# Side-chain swaps in a nanobody against a DUF4332 protein

The target was a DUF4332 domain-containing protein from Bacteroidota.

Target sequence: MTGKTTIQEVLLFPQMKPENVQKKDSAERYTEIGVPTEWVEPLQKLGYDMVDKLKGLNPNKLHQDLCGYNKKNKLGLANPTKEMVEQWCLDPWD

Starting nanobody, numbered sequentially along the chain: QVQLVETGGGLVQAGGSLRLSCAASGRIASRLPLAWFRQAPGTEREFVALISRRGRTNYADSVKGRFVISRDNDKNMAYLQMNSLKSEDTAIYYCGALFRFPPNTDGIEDDVAYWGQGTQVTVSS

Predicted complex (target, then binder):
Amino acid sequence: MTGKTTIQEVLLFPQMKPENVQKKDSAERYTEIGVPTEWVEPLQKLGYDMVDKLKGLNPNKLHQDLCGYNKKNKLGLANPTKEMVEQWCLDPWD
Amino acid sequence: QVQLVETGGGLVQAGGSLRLSCAASGRIASRLPLAWFRQAPGTEREFVALISRRGRTNYADSVKGRFVISRDNDKNMAYLQMNSLKSEDTAIYYCGALFRFPPNTDGIEDDVAYWGQGTQVTVSS
């Protein structure tokens, strides 16, 4: 990739709006590691808006936070198992 | 779930040596960093040593040069070889498992996801 954008590429990417440019991962990034679809938005609202933010977390604390969020907000979801949350937190790096 | 069981504690004279073992079980146990902590009566539990899945280590300053942490992933074991023991080393020793190898050991106890039940080490003068 060159360090220069062609005129056509500039026209295809409209001027960046002042909206929040904080990126969040797509739902597919979460479901690839076993997060149920219904838990993607709750995870993002709890501050885990990138899948990498789950890696290395203490899964017991995360599980407790998810179960508490479900109850407090009356979501009526099936709580993930601790085993599921462990898988989300496994860090591929040492 | 990960379960940890410590063995090898006992009574030893100052200047002596002791080897602790931590048997880890569970589907993911071999993928987790493992650490040793200790707690003497009336004190906070303190970090002793940490080993990554691939063998990278970190030690508390109070034990550097005297203690050696190692692991055998085929047997799902971690070991703490304790040499030149002092009365100050008297404590209950705990094995812990983490989900990452942290960049430093400040507050590391809060990152531990699974704890063993502990094994007593008593160093007599």

Nothing was measured in a laboratory: every structure was predicted, and each effect was judged from the computed interface.

## Design 1: Y114R

The swap Y114R was predicted to be very harmful. In the binder's CDR3 loop, Tyr114 had hydrogen-bonded to Glu86 on a target helix. Arginine could in principle pair with that carboxylate, yet no reliable binding pose emerged, suggesting that opposite charge could not replace the ring's shape and hydroxyl placement. The starting nanobody remained the running best.

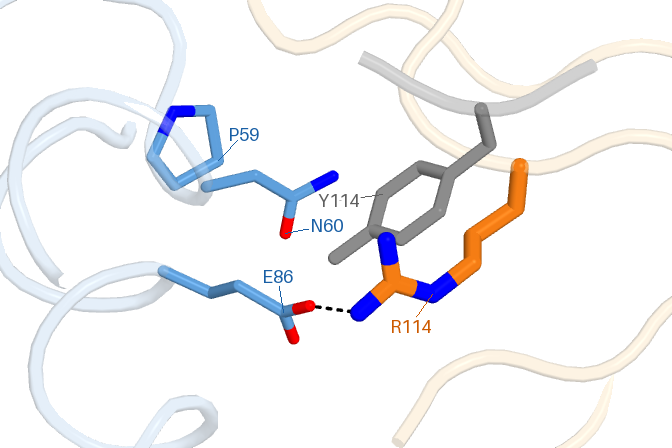
Y114R, with the old side chain in gray, the new one in orange, and target Pro59, Asn60 and Glu86 in blue. Dashes in these pictures mark polar contacts in a single prediction; some don't hold up in repeat predictions, and the text doesn't count them.

## Design 2: R56P, D110I and Y114V

Together, R56P, D110I and Y114V were predicted to be severely harmful. Binder Arg56 in CDR2 had made no lasting contact, while the backbone of Asp110 in CDR3 had bonded to target Lys61. The variant could not be placed with confidence. Valine lacks the hydroxyl that Tyr114 had offered target Glu86, though the other swaps may have contributed.

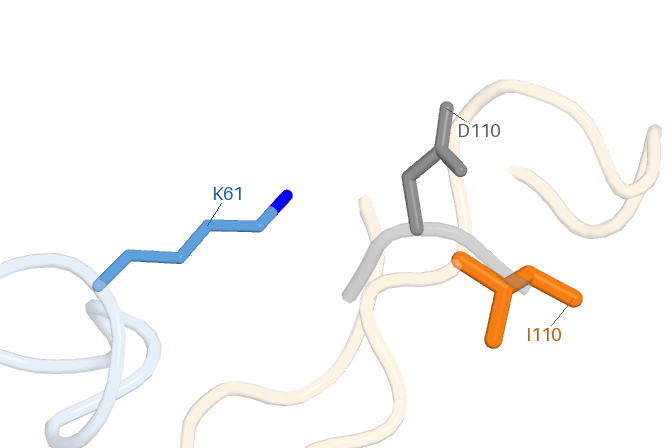
D110I beside target Lys61, with the variant laid onto the earlier design's pose.

## Design 3: R31L, P33T and P103E

The combination of R31L, P33T and P103E was predicted to be helpful, and this design became the running best. In CDR1, Arg31 had only grazed target Leu90, whereas Leu31 packed against it. Binder Thr33 brushed target Asp94, Glu103 in CDR3 found no regular partner, and the Asp110 backbone gained a hydrogen bond to target Asn58. The hydrophobic pairing of leucines was a plausible cause, although no swap was isolated.

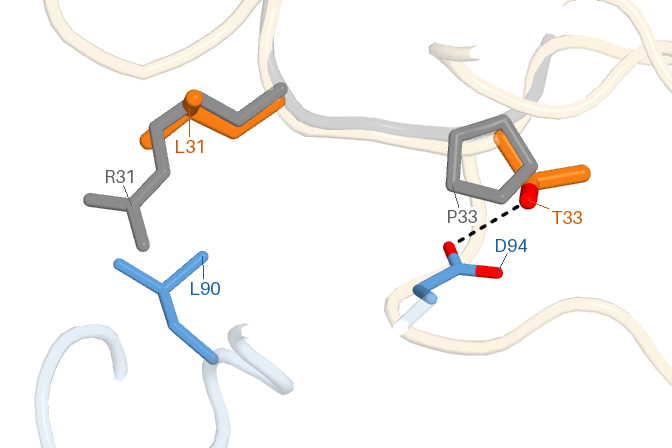
R31L and P33T with target Leu90 and Asp94.

## Design 4: L32I, F99N and Y114N

Prediction marked L32I, F99N and Y114N as very harmful. Phe99 in CDR3 had covered target Gly56, Pro59, Glu86, Cys89 and Leu90, with Leu32 of CDR1 just reaching Leu90. No dependable pose remained. Small, polar asparagine probably could neither cover that largely nonpolar patch nor match the reach of binder Tyr114, but these effects could not be separated.

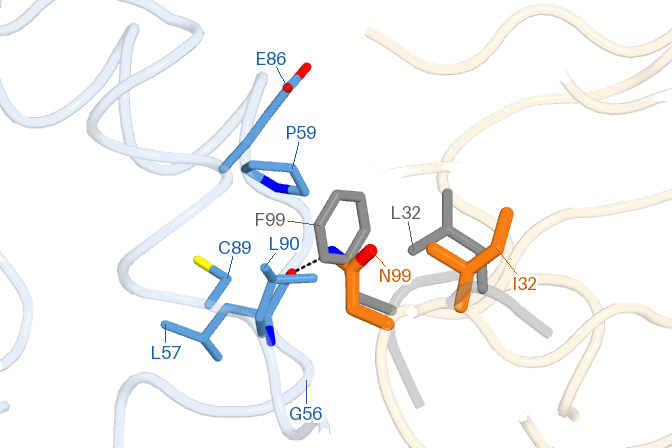
F99N and L32I with target Gly56, Pro59, Glu86, Cys89 and Leu90.

## Design 5: R53Q, R100Y and F101R

A harmful effect was predicted for R53Q, R100Y and F101R. Arg53 in CDR2 had rested on target Pro92 and hydrogen-bonded to its backbone; the shorter glutamine only skimmed Pro92 and Asp94. In CDR3, Tyr100 kept the packing against target Gly56, but Arg101 lost the backbone bond that Phe101 had made to Asp94. Binder Ser52 gained a bond to Asp94, apparently too little compensation, while Asp110 lost its bond to target Asn58.

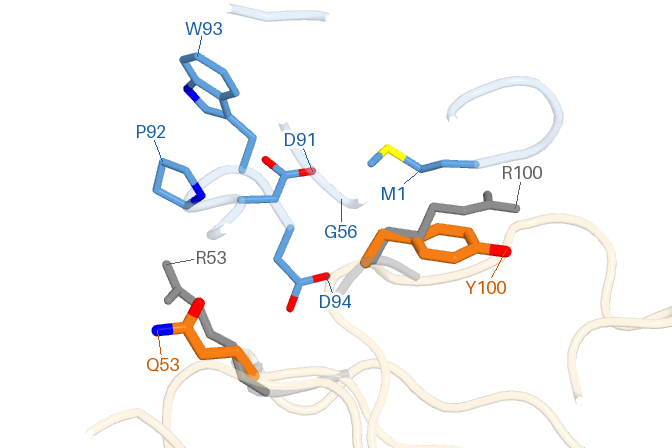
R53Q and R100Y with target Gly56, Pro92 and Asp94.

## Design 6: R53S

On its own, R53S was predicted to be harmless, leaving the design about level with the running best. Binder Ser53 gave up target Pro92 but hydrogen-bonded to Asp94 through its backbone and side chain, while binder Arg54 took over bonding to the Pro92 backbone. The target's C-terminal tail thus seemed to accept alternative polar arrangements. The swap was not carried forward.

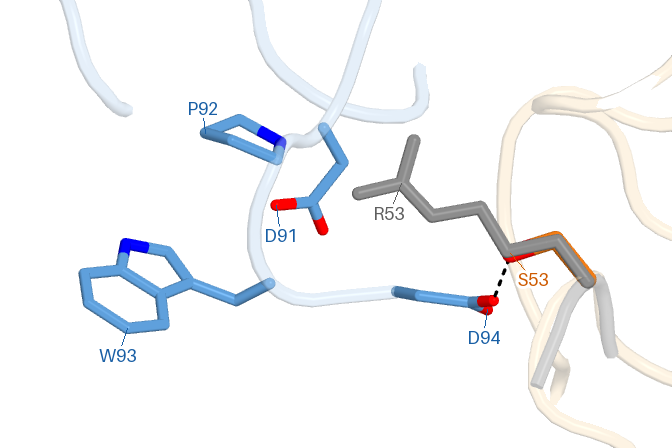
R53S beside target Asp91, Pro92, Trp93 and Asp94.

## Design 7: R27N, F99Y and V112L

The set R27N, F99Y and V112L was predicted to be highly harmful. Arg27 in CDR1 had lightly touched target Gln87, and the backbone of Val112 in CDR3 had bonded to target Asn58. Tyrosine added a hydroxyl to the closely packed ring of binder Phe99, and such a group is costly to bury without a partner. With no trustworthy pose, that explanation remained a guess, as did crowding by the larger leucine.

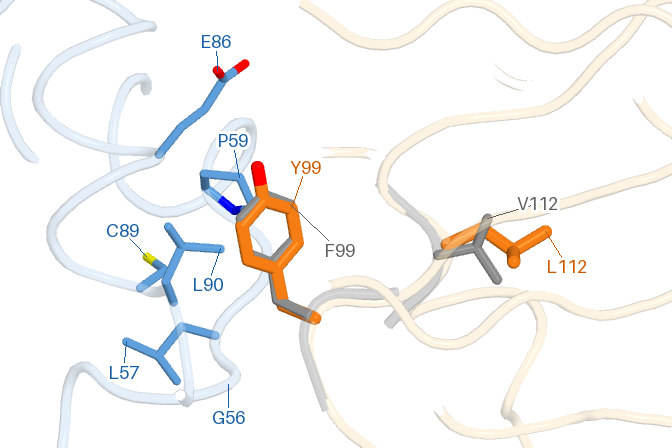
F99Y and V112L with target Gly56, Leu57, Pro59, Glu86, Cys89 and Leu90.

## Design 8: R27L, R53F and F99W

In combination, R27L, R53F and F99W came out as harmful in the prediction. Binder Trp99 covered the same patch as phenylalanine and added a hydrogen bond to the backbone of target Glu86, but binder Ile28 lost its packing on that residue. Leu27 made no stable contact, and Phe53 lay against target Pro92 and Asp94 without arginine's hydrogen bond. The patch evidently had room for tryptophan, so the cost may have arisen elsewhere.

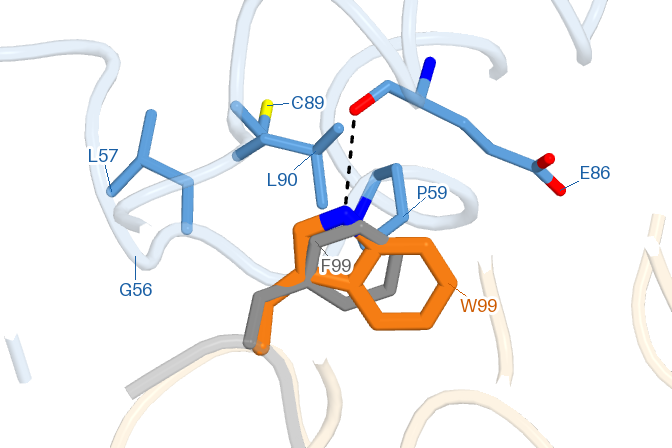
F99W with target Gly56, Pro59, Glu86, Cys89 and Leu90.

## Design 9: P102R

The single swap P102R was predicted to be helpful, and it joined R31L, P33T and P103E in the running best. Neither proline nor arginine at this CDR3 position touched the target consistently, so the contacts did not explain the gain. Removing proline may have relaxed the loop, or the positive charge may have complemented the target's acidic tail from a distance.

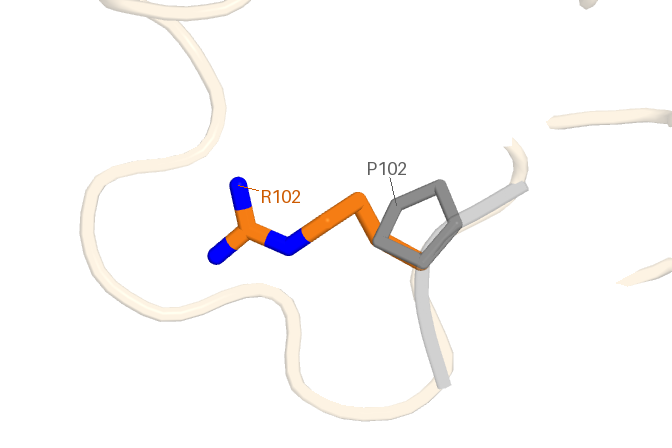
P102R, with no target residue close enough to be drawn.

## Design 10: L31P, L32Q and D110E

For L31P, L32Q and D110E, the predicted effect was very harmful. Binder Pro31 and Gln32 both lost touch with target Leu90. Glu110 kept the backbone bond to target Asn58 and exchanged the one to Lys61 for a salt bridge. Binder Arg27 gained packing on target Glu83, and Arg54 moved its bond from the backbone of target Asp94 to that of Trp93. The new contacts may have failed to offset the lost hydrophobic cover of Leu90.

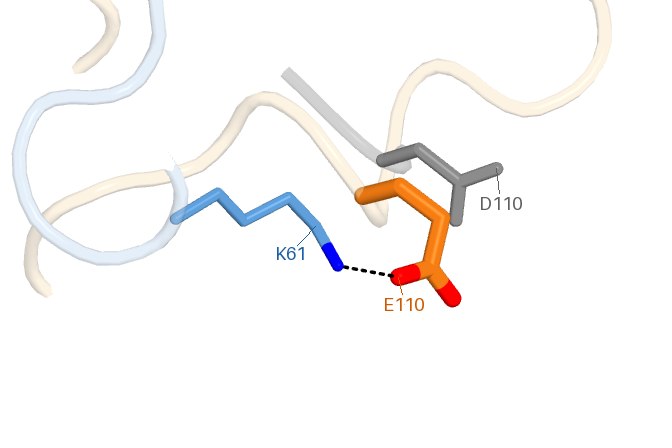
D110E beside target Lys61.

## Design 11: R53L, D110V and V112I

The swaps R53L, D110V and V112I were predicted to be strongly harmful. Binder Leu53 lost the hydrogen bond to target Pro92, and Val110 lost the backbone bonds to target Asn58 and Lys61, although Ile112 still held Asn58. The nanobody shifted, with its Arg27 bonding to target Gln87 and its Arg100 bonding to the Lys55 backbone and forming a salt bridge with Asp91. These gains probably reflected displacement more than improved fit.

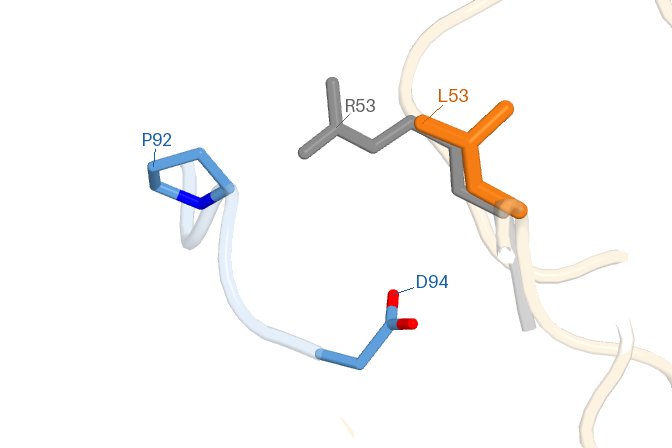
R53L with target Pro92 and Asp94.

## Design 12: R54S, R100Y and D110Q

A very harmful outcome was computed for R54S, R100Y and D110Q. Arg54 in CDR2 had bonded to the backbone of target Asp94; Ser54 packed against and hydrogen-bonded to that residue, and binder Ser52 also gained a bond to it. Tyr100 stayed on target Gly56, while Gln110 held target Lys61 but released Asn58. These modest changes did not readily explain so large a decline.

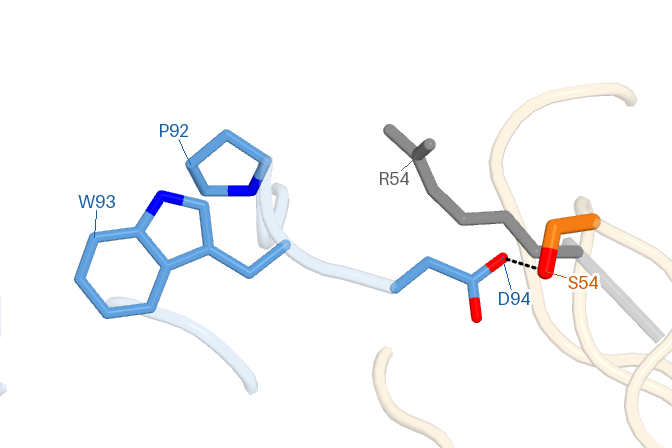
R54S with target Pro92, Trp93 and Asp94.

## Design 13: R100G

Made alone, R100G was predicted to be harmful. Binder Arg100 had packed against target Gly56, whereas glycine only grazed Gly56 and Asp94. Binder Arg102 gained a bond to the Gly56 backbone and Asp110 a salt bridge with target Lys61, but Arg54 lost its bond to Asp94. Position 100 appeared to need a side chain, either for packing or to restrain the loop beside Phe99.

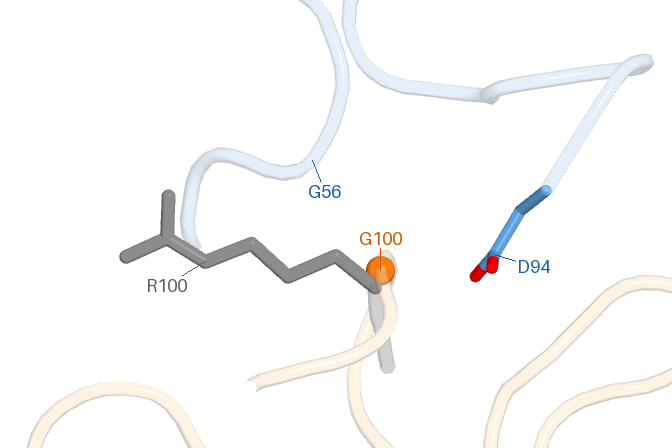
R100G with target Gly56 and Asp94.

## Design 14: L31R, R53S and R102P

The prediction for L31R, R53S and R102P was a harmful one. Binder Arg31 still lay against target Leu90, and Pro102 had no lasting contact. Ser53 lost the bond to target Pro92 and this time only brushed Asp94, while the backbone of framework Gln1 gained a bond to target Glu86. Since R53S had earlier been tolerated, the two reversions to starting residues were the likelier cause.

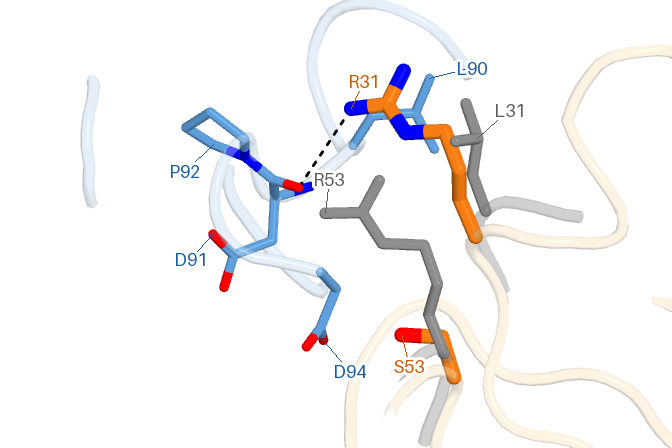
L31R and R53S with target Leu90, Asp91, Pro92 and Asp94.

## Design 15: L32W, R54V and A113H

Introducing L32W, R54V and A113H was predicted to be severely harmful. Ala113 in CDR3 had sat against target Pro59, with its backbone bonded to Asn60. No credible pose was found for the variant. Histidine may have crowded that close approach, but tryptophan also added bulk near target Leu90, and valine could not reproduce the side-chain bond from binder Arg54 to target Asp94.

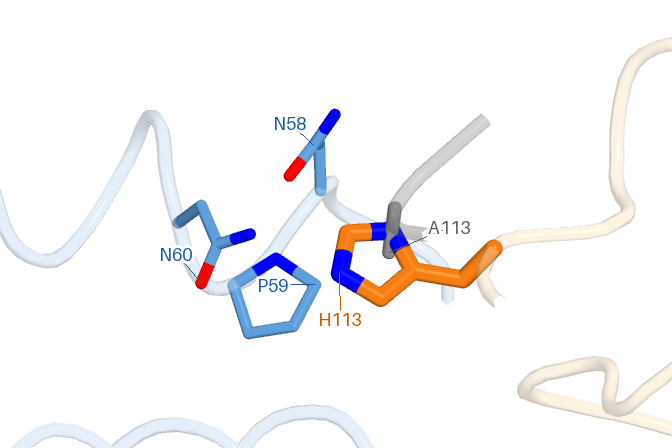
A113H beside target Asn58, Pro59 and Asn60.

## Design 16: R53F

By itself, R53F had a harmful predicted effect. The ring packed against target Pro92 and Asp94, but the hydrogen bond to the Pro92 backbone disappeared, as did the bond from binder Arg54 to the Asp94 backbone. Compared with the tolerated serine of design 6, this suggested that hydrogen bonding to the tail mattered more than covering it with nonpolar surface.

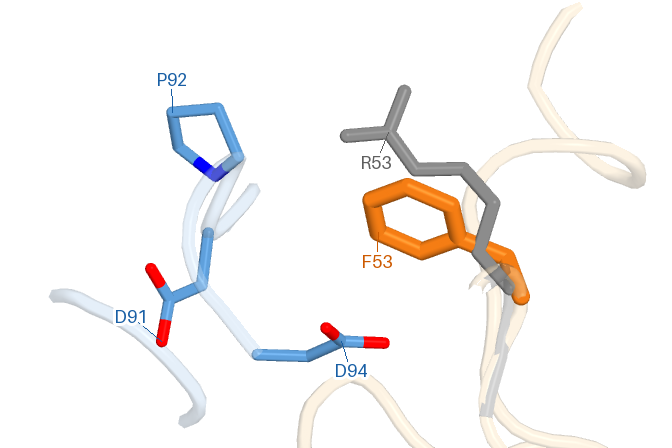
R53F with target Asp91, Pro92 and Asp94.

## Design 17: L32Y, D111E and Y114N

Taken together, L32Y, D111E and Y114N were predicted to be very harmful. Binder Leu32 and Asp111 had made only glancing contact with target Leu90 and Asn58, respectively, whereas Tyr114 had bonded to Glu86. As in every design that replaced Tyr114, the complex could not be modelled reliably, making that swap the leading suspect without clearing the others.

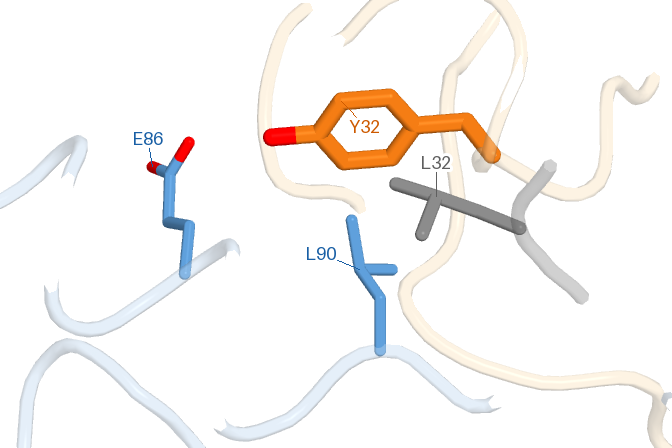
L32Y with target Glu86 and Leu90.

## Design 18: L31R, R102P and T105P

The design carrying L31R, R102P and T105P was predicted to be harmful. Binder Arg31 retained packing on target Leu90, and CDR3 positions 102 and 105 had no consistent contact before or after. Binder Arg53 gained packing on target Asp94, while Arg54 lost its bond there. The result echoed design 14, which shared both reversions, although the added Pro105 might also have altered the loop.

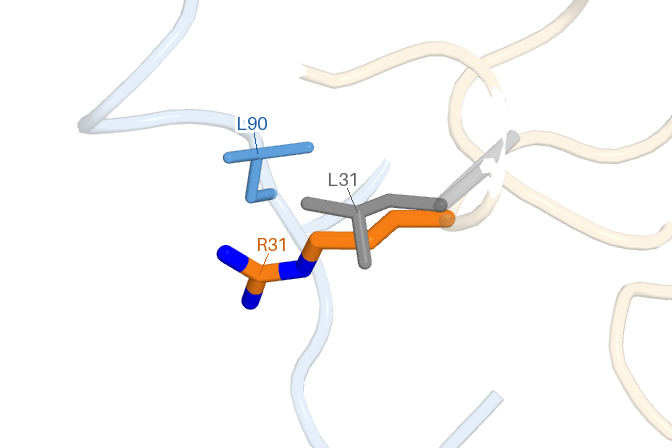
L31R beside target Leu90.

## What the target wanted from a binder

The best design overall was design 9, carrying R31L, P33T, P102R and P103E. It was predicted to be far better than the starting nanobody, with a confidently modelled interface.

Final sequence: QVQLVETGGGLVQAGGSLRLSCAASGRIASLLTLAWFRQAPGTEREFVALISRRGRTNYADSVKGRFVISRDNDKNMAYLQMNSLKSEDTAIYYCGALFRFRENTDGIEDDVAYWGQGTQVTVSS

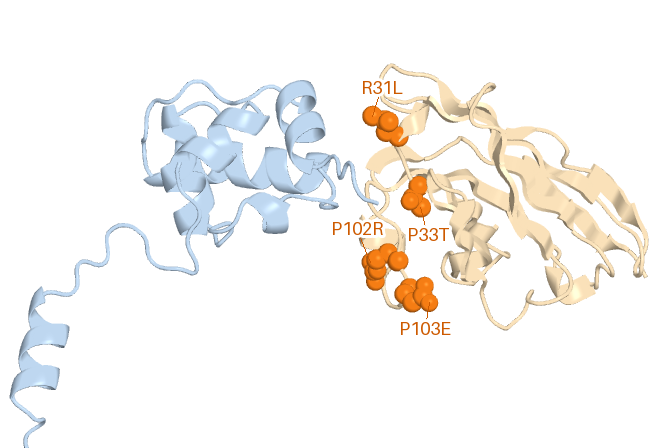
The whole final complex, with the target in pale blue, the binder in pale orange and the side chains that differ from the start as orange spheres.

The predictions favored nonpolar cover around target Pro59, Cys89 and Leu90, supplied by binder Phe99, with Ile28 and Leu31 joining it on Leu90. Alongside this patch, they favored tyrosine at binder position 114 to bond with target Glu86, a side chain such as arginine at 100 to rest on Gly56, and probably a small residue at 113.

Polar contacts completed the preferred interface. The backbones of binder Asp110, Val112 and Ala113 engaged target Asn58, Asn60 and Lys61, while binder Arg53, Arg54 and the Phe101 backbone held the tail at Pro92 and Asp94. Arginine was preferred to proline at binder position 102 despite making no steady contact.

The predictions argued against replacing Tyr114 and against glycine at 100 or phenylalanine at 53. Every design that replaced Phe99, Leu32 or Asp110 also fared worse, though always with other swaps present. An added salt bridge or hydrogen bond was no assurance of a better prediction when established contacts were lost along the way.